The target is a sulfurtransferase TusA family protein from Candidatus Desantisbacteria.

Target sequence: MKVNATLDAVGLYCPVPVMLTTEKMKELKKGDTLEILTDDPDSLEDIPNWCKIADHRFLKIARENGIYRFYLQKESIDESN

Starting binder: SPLPTTAEMKATVELLVNAIKFMLDAIQKKKAAGKESKATLKRLFRFFREPLNATKRYLTNTLAAGNYPALDPLIKASIKFTEEVLELVKNV

The two are predicted to dock like this:
């Protein structure tokens, strides 16, 4: 999957991956894809819950070599027509 | 690993506070819009308590350690803000 940014949160625990995701998303534009790397199993609930709070699109999770890769797509909060 | 510099710690405290402000605003907008089920809102508010409690613990420990005296007013204000948000979401 093509990504516009990657956030490496491997070795980090709550609340850090969620907080870093919040700040990283501010740098992105509507439609941009963010890849998040983590090895914390709590992220399996935390990232989707954060995504729902922020109204971004959750694309998929991939698991490889003990790493979780989350793929989110930014939806513009300020996108008014 | 070495302790963060004062500038790095200031940035960390600001990151934590800004992320809390973002999430609180976002959940409150969802509640006001009325498009989410009560069960979904309750789940999101319960989830939000996790980063809130972790942030309070981190800031309280940082203040008690005393390694950043120039930041004491900022850290104290950030703890107070975090506690206020925890109280807002406590009984949702």
């Amino acid at each position: 999957m093509k990504v516009n940014a990657t956030l490496d949160a491997v070795g980090l625990y709550c609340p850090v991956p969620v907080m870093l995701t919040t700040e990283k998303m501010k740098e992105l534009k509507k439609g941009d894809t963010l890849e998040i790397l983590t090895d914390d199993p709590d992220s399996l609930e935390d990232i989707p819950n954060w995504c729902k709070i922020a109204d971004h699109r959750f694309l998929k999770i991939a698991r490889e070599n003990g790493i979780y890769r989350f793929y989110l797509q930014k939806e513009s909060i300020d996108e008014s027509n | 690993s070495p302790l963060p510099t004062t500038a790095e710690m200031k940035a960390t405290v600001e990151l934590l506070v800004n992320a809390i402000k973002f999430m609180l605003d976002a959940i409150q907008k969802k509640k006001a819009a009325g498009k989410e089920s009560k069960a979904t809102l309750k789940r999101l508010f319960r989830f939000f308590r996790e980063p809130l409690n972790a942030t309070k613990r981190y800031l309280t420990n940082t203040l008690a350690a005393g390694n950043y005296p120039a930041l004491d007013p900022l850290i104290k204000a950030s703890i107070k803000f975090t506690e206020e948000v925890l109280e807002l979401v406590k009984n949702v």

Every structure and outcome described here was predicted by a model, and none was measured in an experiment.

## Design 1: Ile27 to Leu

Swapping Ile27 to Leu in the starting binder seemed favorable to predicted binding. Both side chains reached from the binder's first helix to rest against target Ile53, and elsewhere binder Phe47 lost touch with target Trp50, so the contacts alone did not explain the gain. Leucine branches farther from the backbone than isoleucine and generally suits a helix better, which may have eased the fit. This design became the template, the best binder so far and the base for the next swap.

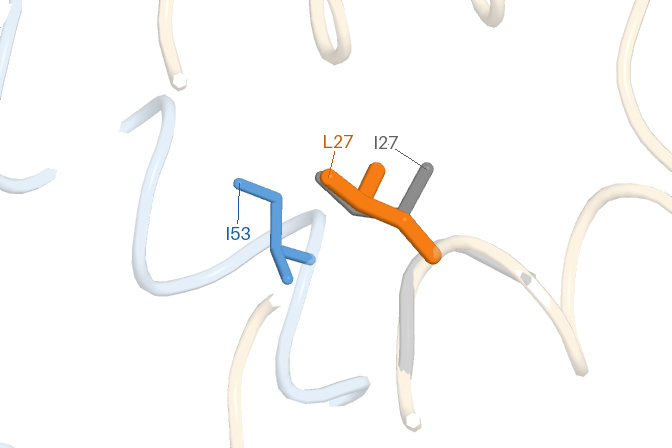
Ile27 to Leu beside target Ile53, with the old side chain in gray, the new one in orange and the target in blue. These views use one predicted model apiece and draw its polar contacts as dashes; a bond that most other predictions lack is treated as absent in the text.

## Design 2: Leu15 to Gly

When Leu15 to Gly went into the first helix, predicted affinity rose. Leucine had lain against target Met19 and Glu23, which glycine hardly reached. Meanwhile binder Leu16 picked up target Pro15, and binder Met23 let go of target Met19. Glycine usually destabilizes a helix, so the benefit may have come from the neighbors settling differently. The swap joined Leu27 in the template.

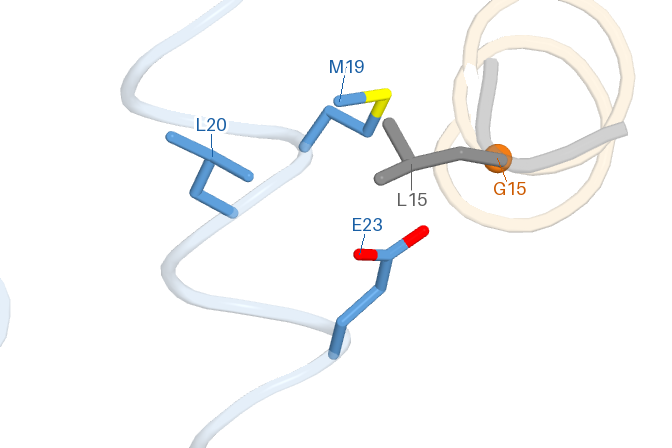
Leu15 to Gly, with target Met19, Leu20 and Glu23.

## Design 3: Phe47 to Arg

Computationally, the binder carrying Phe47 to Arg bound less well than the template. From the second helix, phenylalanine had touched target Asp46, Asn49 and Ile53. Arginine kept only Asn49 and formed no salt bridge with Asp46. Binder Arg43 also lost its hydrogen bond to target Asn49, and binder Leu44 left target Ile53. New contacts from binder Tyr58 to target Pro15 and Val16 apparently did not offset this wider disturbance, and Phe47 stayed.

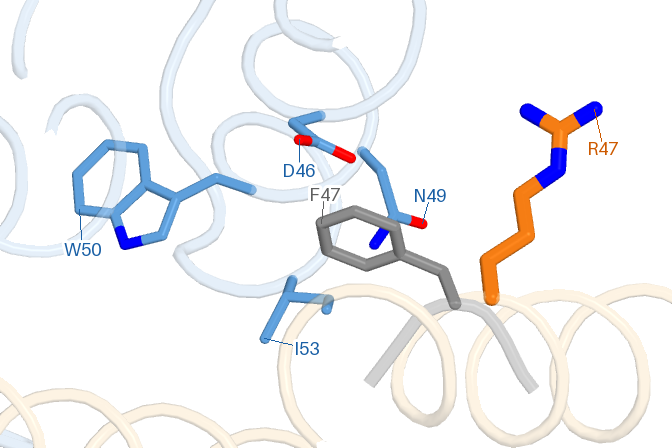
Phe47 to Arg among target Asp46, Asn49, Trp50 and Ile53.

## Design 4: Thr40 to Leu

With Thr40 to Leu, the modelled complex stayed about as strong as before. Either side chain at this second-helix position only grazed target Lys52, leaving leucine little to bury itself against. The salt bridge from binder Glu36 to that lysine disappeared without evident cost, which suggested that it was not essential. The swap was not carried forward.

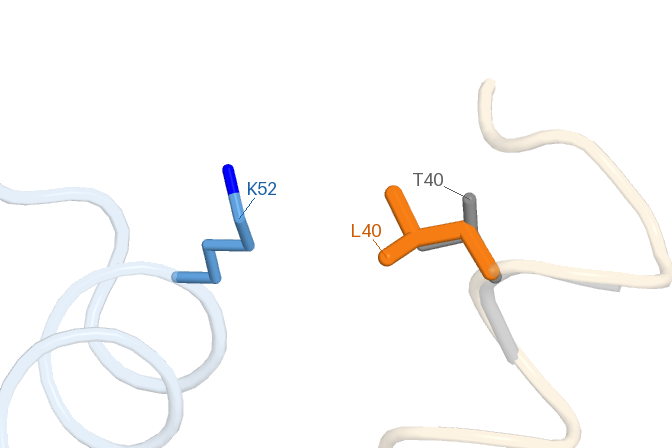
Thr40 to Leu near target Lys52.

## Design 5: Leu27 to Val

Bearing Leu27 to Val, the binder was predicted to hold the target far less strongly. Valine still met target Ile53, but binder Arg43 lost its hydrogen bond to target Asn49, and binder Glu36 no longer sat near the like charge of target Asp55. Valine is shorter than leucine and, like isoleucine, branches next to the backbone, so it probably made the same contact with poorer geometry. The template kept Leu27.

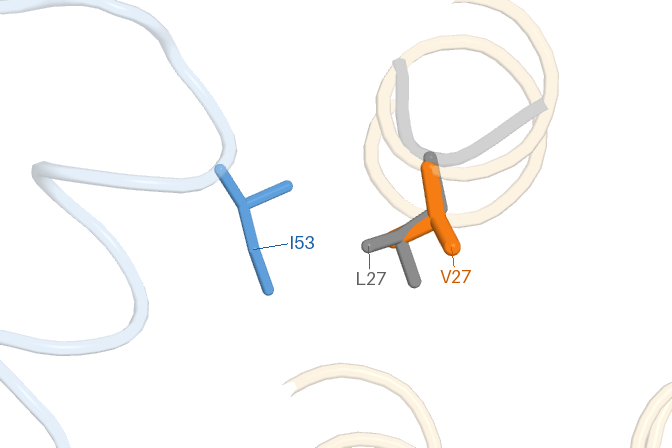
Leu27 to Val beside target Ile53.

## Design 6: Glu36 to Leu

Placed in the template, Glu36 to Leu appeared highly unfavorable to predicted binding. The glutamate, in a binder loop, had formed a salt bridge with target Lys52 while lying close to target Asp55. The variant could not be placed reliably, so leucine's contacts, and with them the cause of the drop, remained uncertain. The swap was set aside.

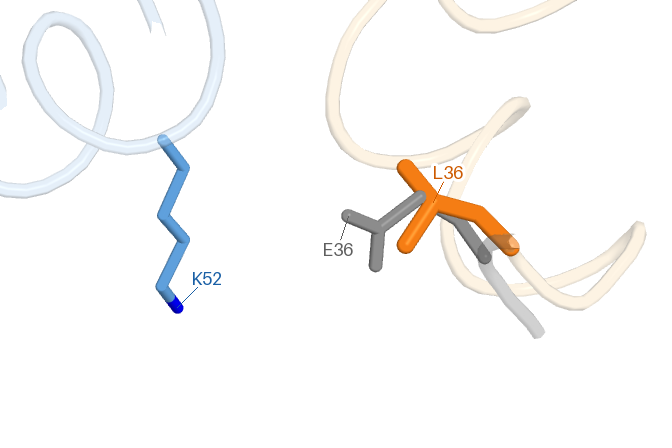
Glu36 to Leu, with target Lys52.

## Design 7: Phe22 to Ile

When Phe22 to Ile entered the first helix, computed affinity fell sharply. The ring had spanned target Thr22, Trp50 and Ala54, whereas isoleucine reached only the threonine. Binder Asn18 gained a hydrogen bond to target Glu23, but this was probably a poor exchange for a broad ring covering nonpolar surface. Phe22 was retained.

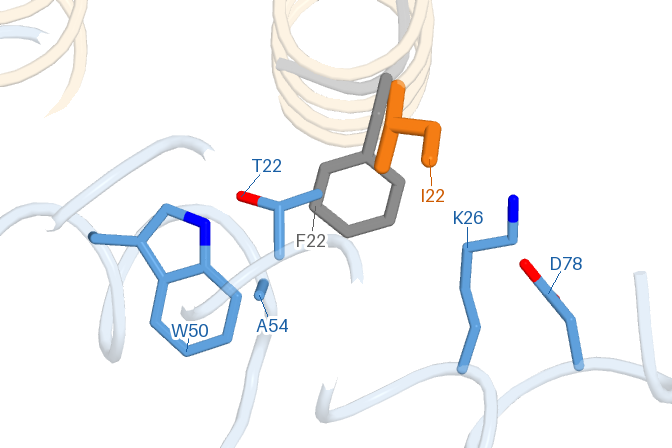
Phe22 to Ile, with target Thr22, Lys26, Trp50, Ala54 and Asp78.

## Design 8: Glu50 to Lys

In the calculations, the binder carrying Glu50 to Lys bound better than the template. This second-helix glutamate had held a negative charge close to target Glu45 and Asp46. Lysine formed salt bridges with both and with target Asp42, and its side chain lay along the aspartates. Turning repulsion into attraction at this acidic patch was the likely source of the gain. Lys50 entered the template.

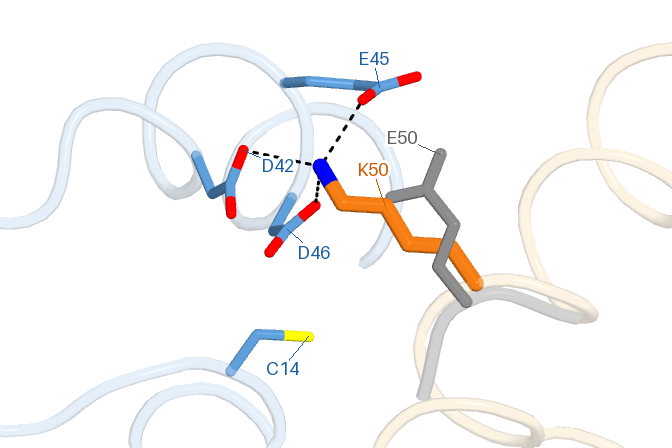
Glu50 to Lys, with target Cys14, Asp42, Glu45 and Asp46.

## Design 9: Ala19 to Tyr

Owing to Ala19 to Tyr, the predicted complex weakened. The small first-helix alanine had nestled against target Met19 and Thr22, while tyrosine touched target Val18 and Met19. Binder Met23 lost its own contact with Val18, and binder Lys50 lay less snugly against target Asp46. The large ring may have crowded a closely fitting spot. The template kept Ala19.

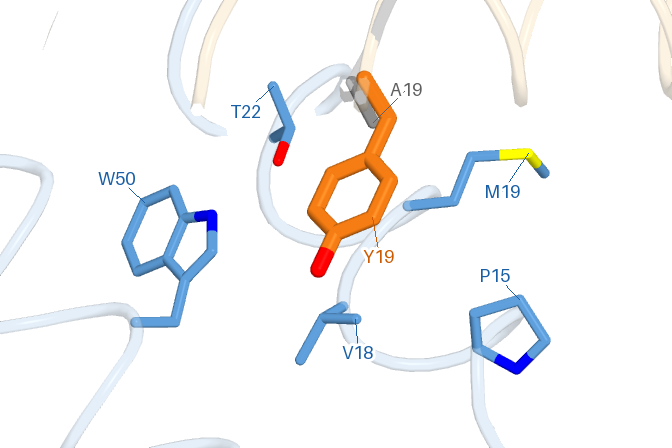
Ala19 to Tyr among target Pro15, Val18, Met19, Thr22 and Trp50.

## Design 10: Leu16 to Ile

Bearing Leu16 to Ile, the binder bound less strongly in the model. Both residues touched target Pro15 and Met19 from the first helix, so the contacts offered no explanation. As at binder position 27, branching next to the backbone may have suited the helix less well. Leu16 stayed.

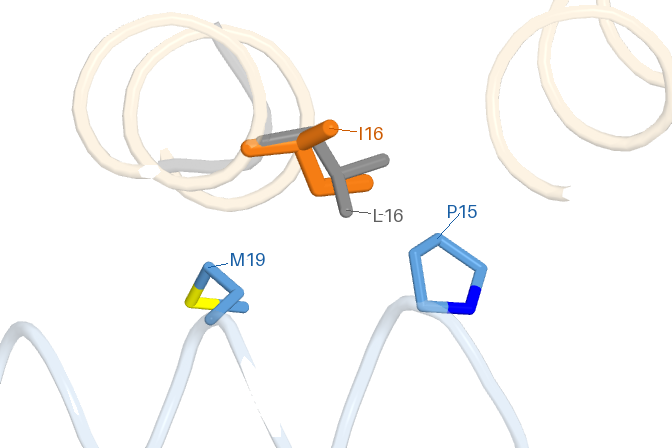
Leu16 to Ile beside target Pro15 and Met19.

## Design 11: Leu27 to His

Leu27 to His, placed in the template, seemed very unfavorable to computed binding. Histidine scarcely reached target Ile53, which leucine had pressed against. Binder Met23 lost target Val18 and Ile53, and binder Glu36 lost its salt bridge to target Lys52, although binder Phe48 gained contact with Ile53. A flat, polar ring was probably a poor partner for that aliphatic side chain. Leucine remained in place.

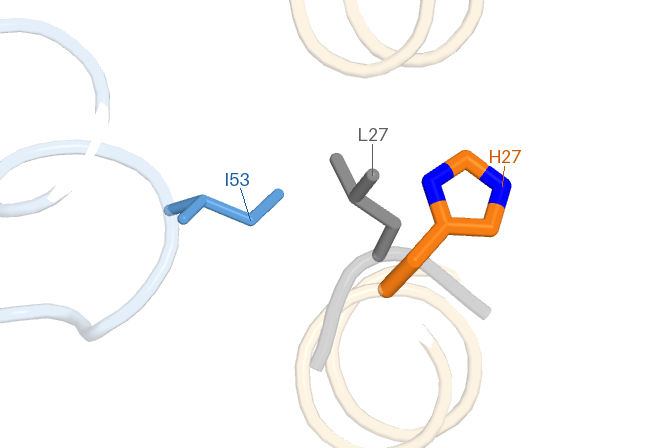
Leu27 to His beside target Ile53.

## Design 12: Lys30 to Arg

When Lys30 to Arg was put into the first helix, predicted affinity dropped steeply. Arginine preserved the hydrogen bond to the backbone of target Lys52 and the salt bridge with target Asp55, but leaned on Asp55 instead of target Ile53. Binder Glu36 parted from target Lys52 and Asp55, binder Arg43 lost its hydrogen bond to target Asn49, and binder Asp25 approached the like charge of target Glu79. Despite the unchanged charge, arginine's broader tip may have unsettled the whole neighborhood. Lys30 was kept.

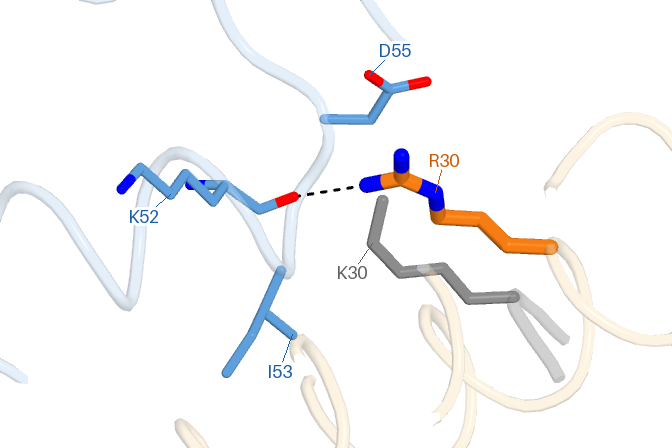
Lys30 to Arg, with target Lys52, Ile53 and Asp55.

## Design 13: Thr55 to Leu

Computationally, the binder carrying Thr55 to Leu bound much less well than the template. Neither residue did more than brush target Pro15 from the second helix. The losses came on the first helix, where binder Leu16 left target Pro15 and binder Phe22 left target Trp50. The larger side chain may therefore have acted indirectly, shifting the helices against each other. The swap was dropped.

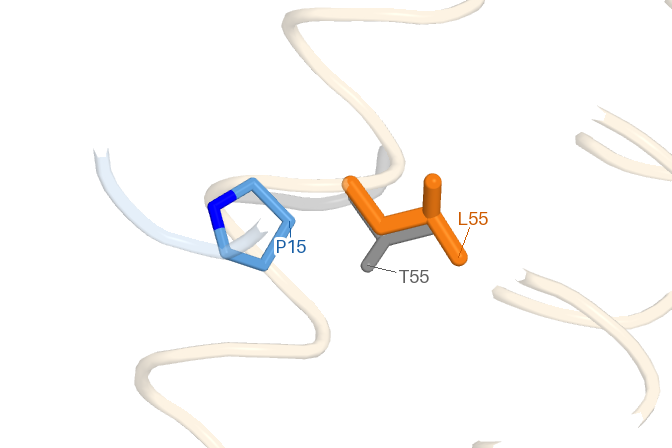
Thr55 to Leu near target Pro15.

## Design 14: Pro51 to Phe

Owing to Pro51 to Phe, the modelled complex strengthened. Proline had only skimmed target Cys14 and Pro15, whereas phenylalanine settled against target Pro15 and Val18. Binder Phe47 regained target Val18 and Trp50, and binder Leu44 met target Asn49. Binder Lys50 gave up its salt bridge to target Glu45 and its close fit against target Asp42 and Asp46, though it still paired with their charges. Added nonpolar contact and the removal of a proline from the second helix could both have helped. Phe51 joined the template.

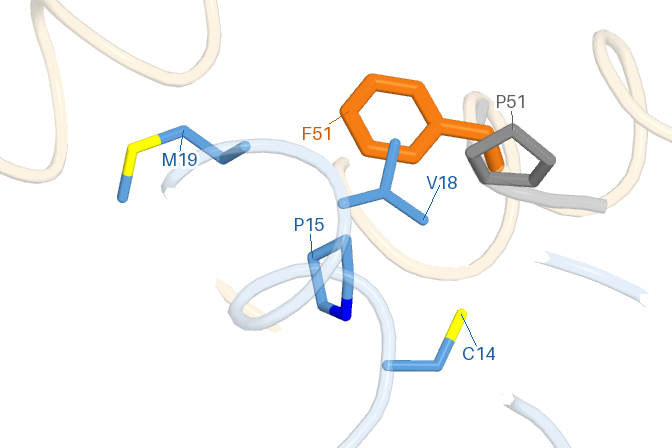
Pro51 to Phe, with target Cys14, Pro15, Val18 and Met19.

## Design 15: Phe47 to Asp

Bearing Phe47 to Asp, the binder bound with roughly unchanged predicted strength. The ring had touched target Val18, Asp46, Asn49, Trp50 and Ile53. Aspartate rested against Asn49 and hydrogen-bonded to it, but sat near the negative charges of target Glu45 and Asp46. These contacts did not explain why so much could be given up. Binder Lys50 and Phe51, absent when arginine was tried here, may have cushioned the change. The template kept Phe47.

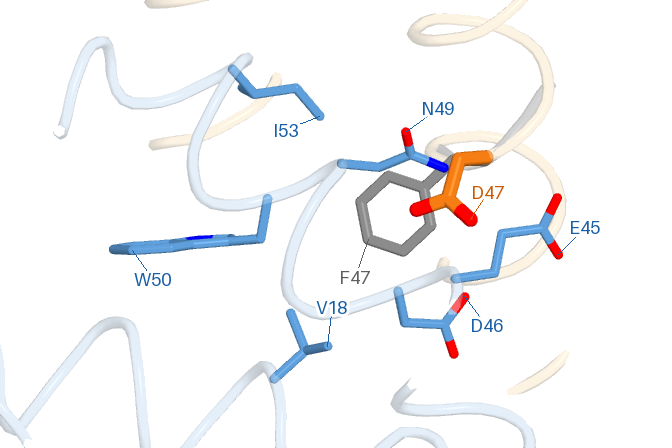
Phe47 to Asp among target Val18, Glu45, Asp46, Asn49, Trp50 and Ile53.

## Design 16: Glu36 to Leu

In the template that now held Lys50 and Phe51, Glu36 to Leu seemed inconsequential for predicted binding. Leucine made only glancing contact with target Lys52, giving up both the salt bridge and the proximity to negatively charged target Asp55. The same swap had fared far worse in Design 6, so the interface may have become more tolerant, or that earlier, uncertain structure may have overstated the cost. Glu36 stayed.

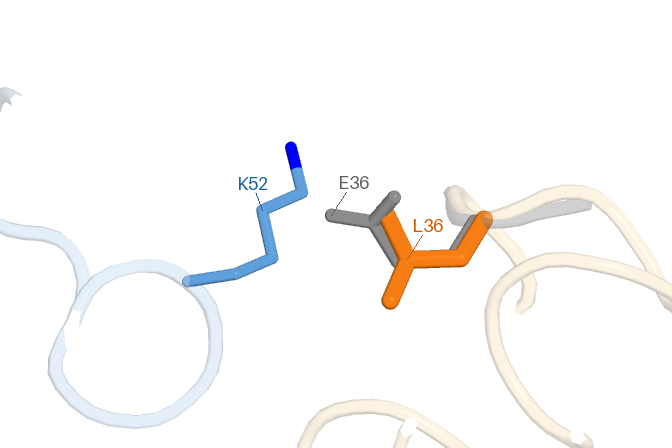
Glu36 to Leu near target Lys52.

## Design 17: Ala54 to Ser

When Ala54 to Ser went into the binder's second helix, computed affinity held about level. Serine sat against target Cys14 and Pro15 just as alanine had. It was apparently small enough to fit, while its hydroxyl found no new partner on the target. The template was unchanged.

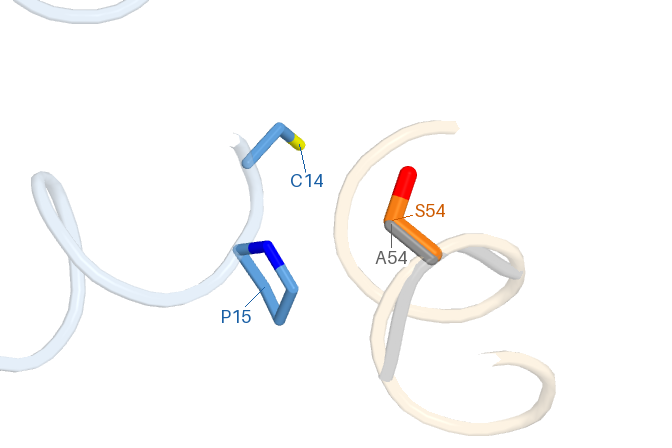
Binder Ala54 to Ser beside target Cys14 and Pro15.

## Design 18: Gly15 to Met

In the model, the binder carrying Gly15 to Met bound comparably to the template. Methionine restored the contacts with target Met19 and Glu23 that glycine had largely lacked, but binder Ala19 lost its contact with Met19. These changes may have cancelled out. Since flexible methionine matched glycine, leucine's earlier disadvantage was perhaps one of shape more than size. Gly15 was retained.

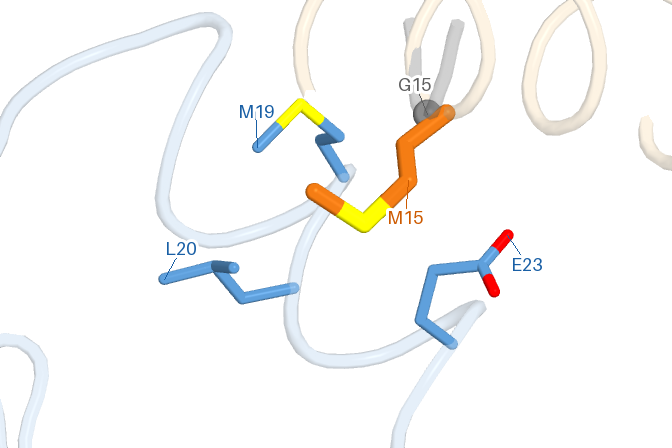
Gly15 to Met, with target Met19, Leu20 and Glu23.

## What the predictions favored

The best binder overall was Design 14, which combined Ile27 to Leu, Leu15 to Gly, Glu50 to Lys and Pro51 to Phe. It was predicted to bind far better than the starting binder, and its interface was modelled with confidence.

Final binder: SPLPTTAEMKATVEGLVNAIKFMLDALQKKKAAGKESKATLKRLFRFFRKFLNATKRYLTNTLAAGNYPALDPLIKASIKFTEEVLELVKNV

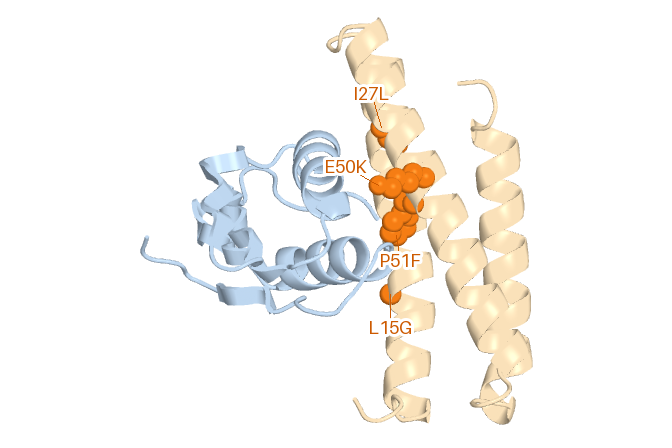
The whole final complex, with the target in pale blue, the binder in pale orange and the side chains that differ from the start as orange spheres.

Along the binder's first helix, the predictions favored nonpolar side chains of particular shapes: leucine at 16 against target Pro15 and Met19, a small residue at 19, an aromatic ring at 22 reaching target Trp50, and leucine at 27, which joined binder Met23 and Ala26 around target Ile53. Lysine was preferred at 30, where it touched that isoleucine while engaging target Asp55 and the backbone of Lys52.

On the second helix, they favored a positive charge at 50, facing target Asp42 and Asp46, and phenylalanine over proline at 51, against target Pro15 and Val18. Binder Arg43, Leu44 and Phe47 gathered around target Asn49. In the final template, position 47 tolerated aspartate, 36 leucine, 54 serine and 15 methionine, each tried alone.

The predictions disfavored isoleucine at binder positions 16, 22 and 27, valine or histidine at 27, tyrosine at 19, leucine at 15 or 55, arginine at 30 or 47, and glutamate at 50. Even conservative swaps could be costly, so the favored binder matched this target in side-chain shape as well as in charge and nonpolar character.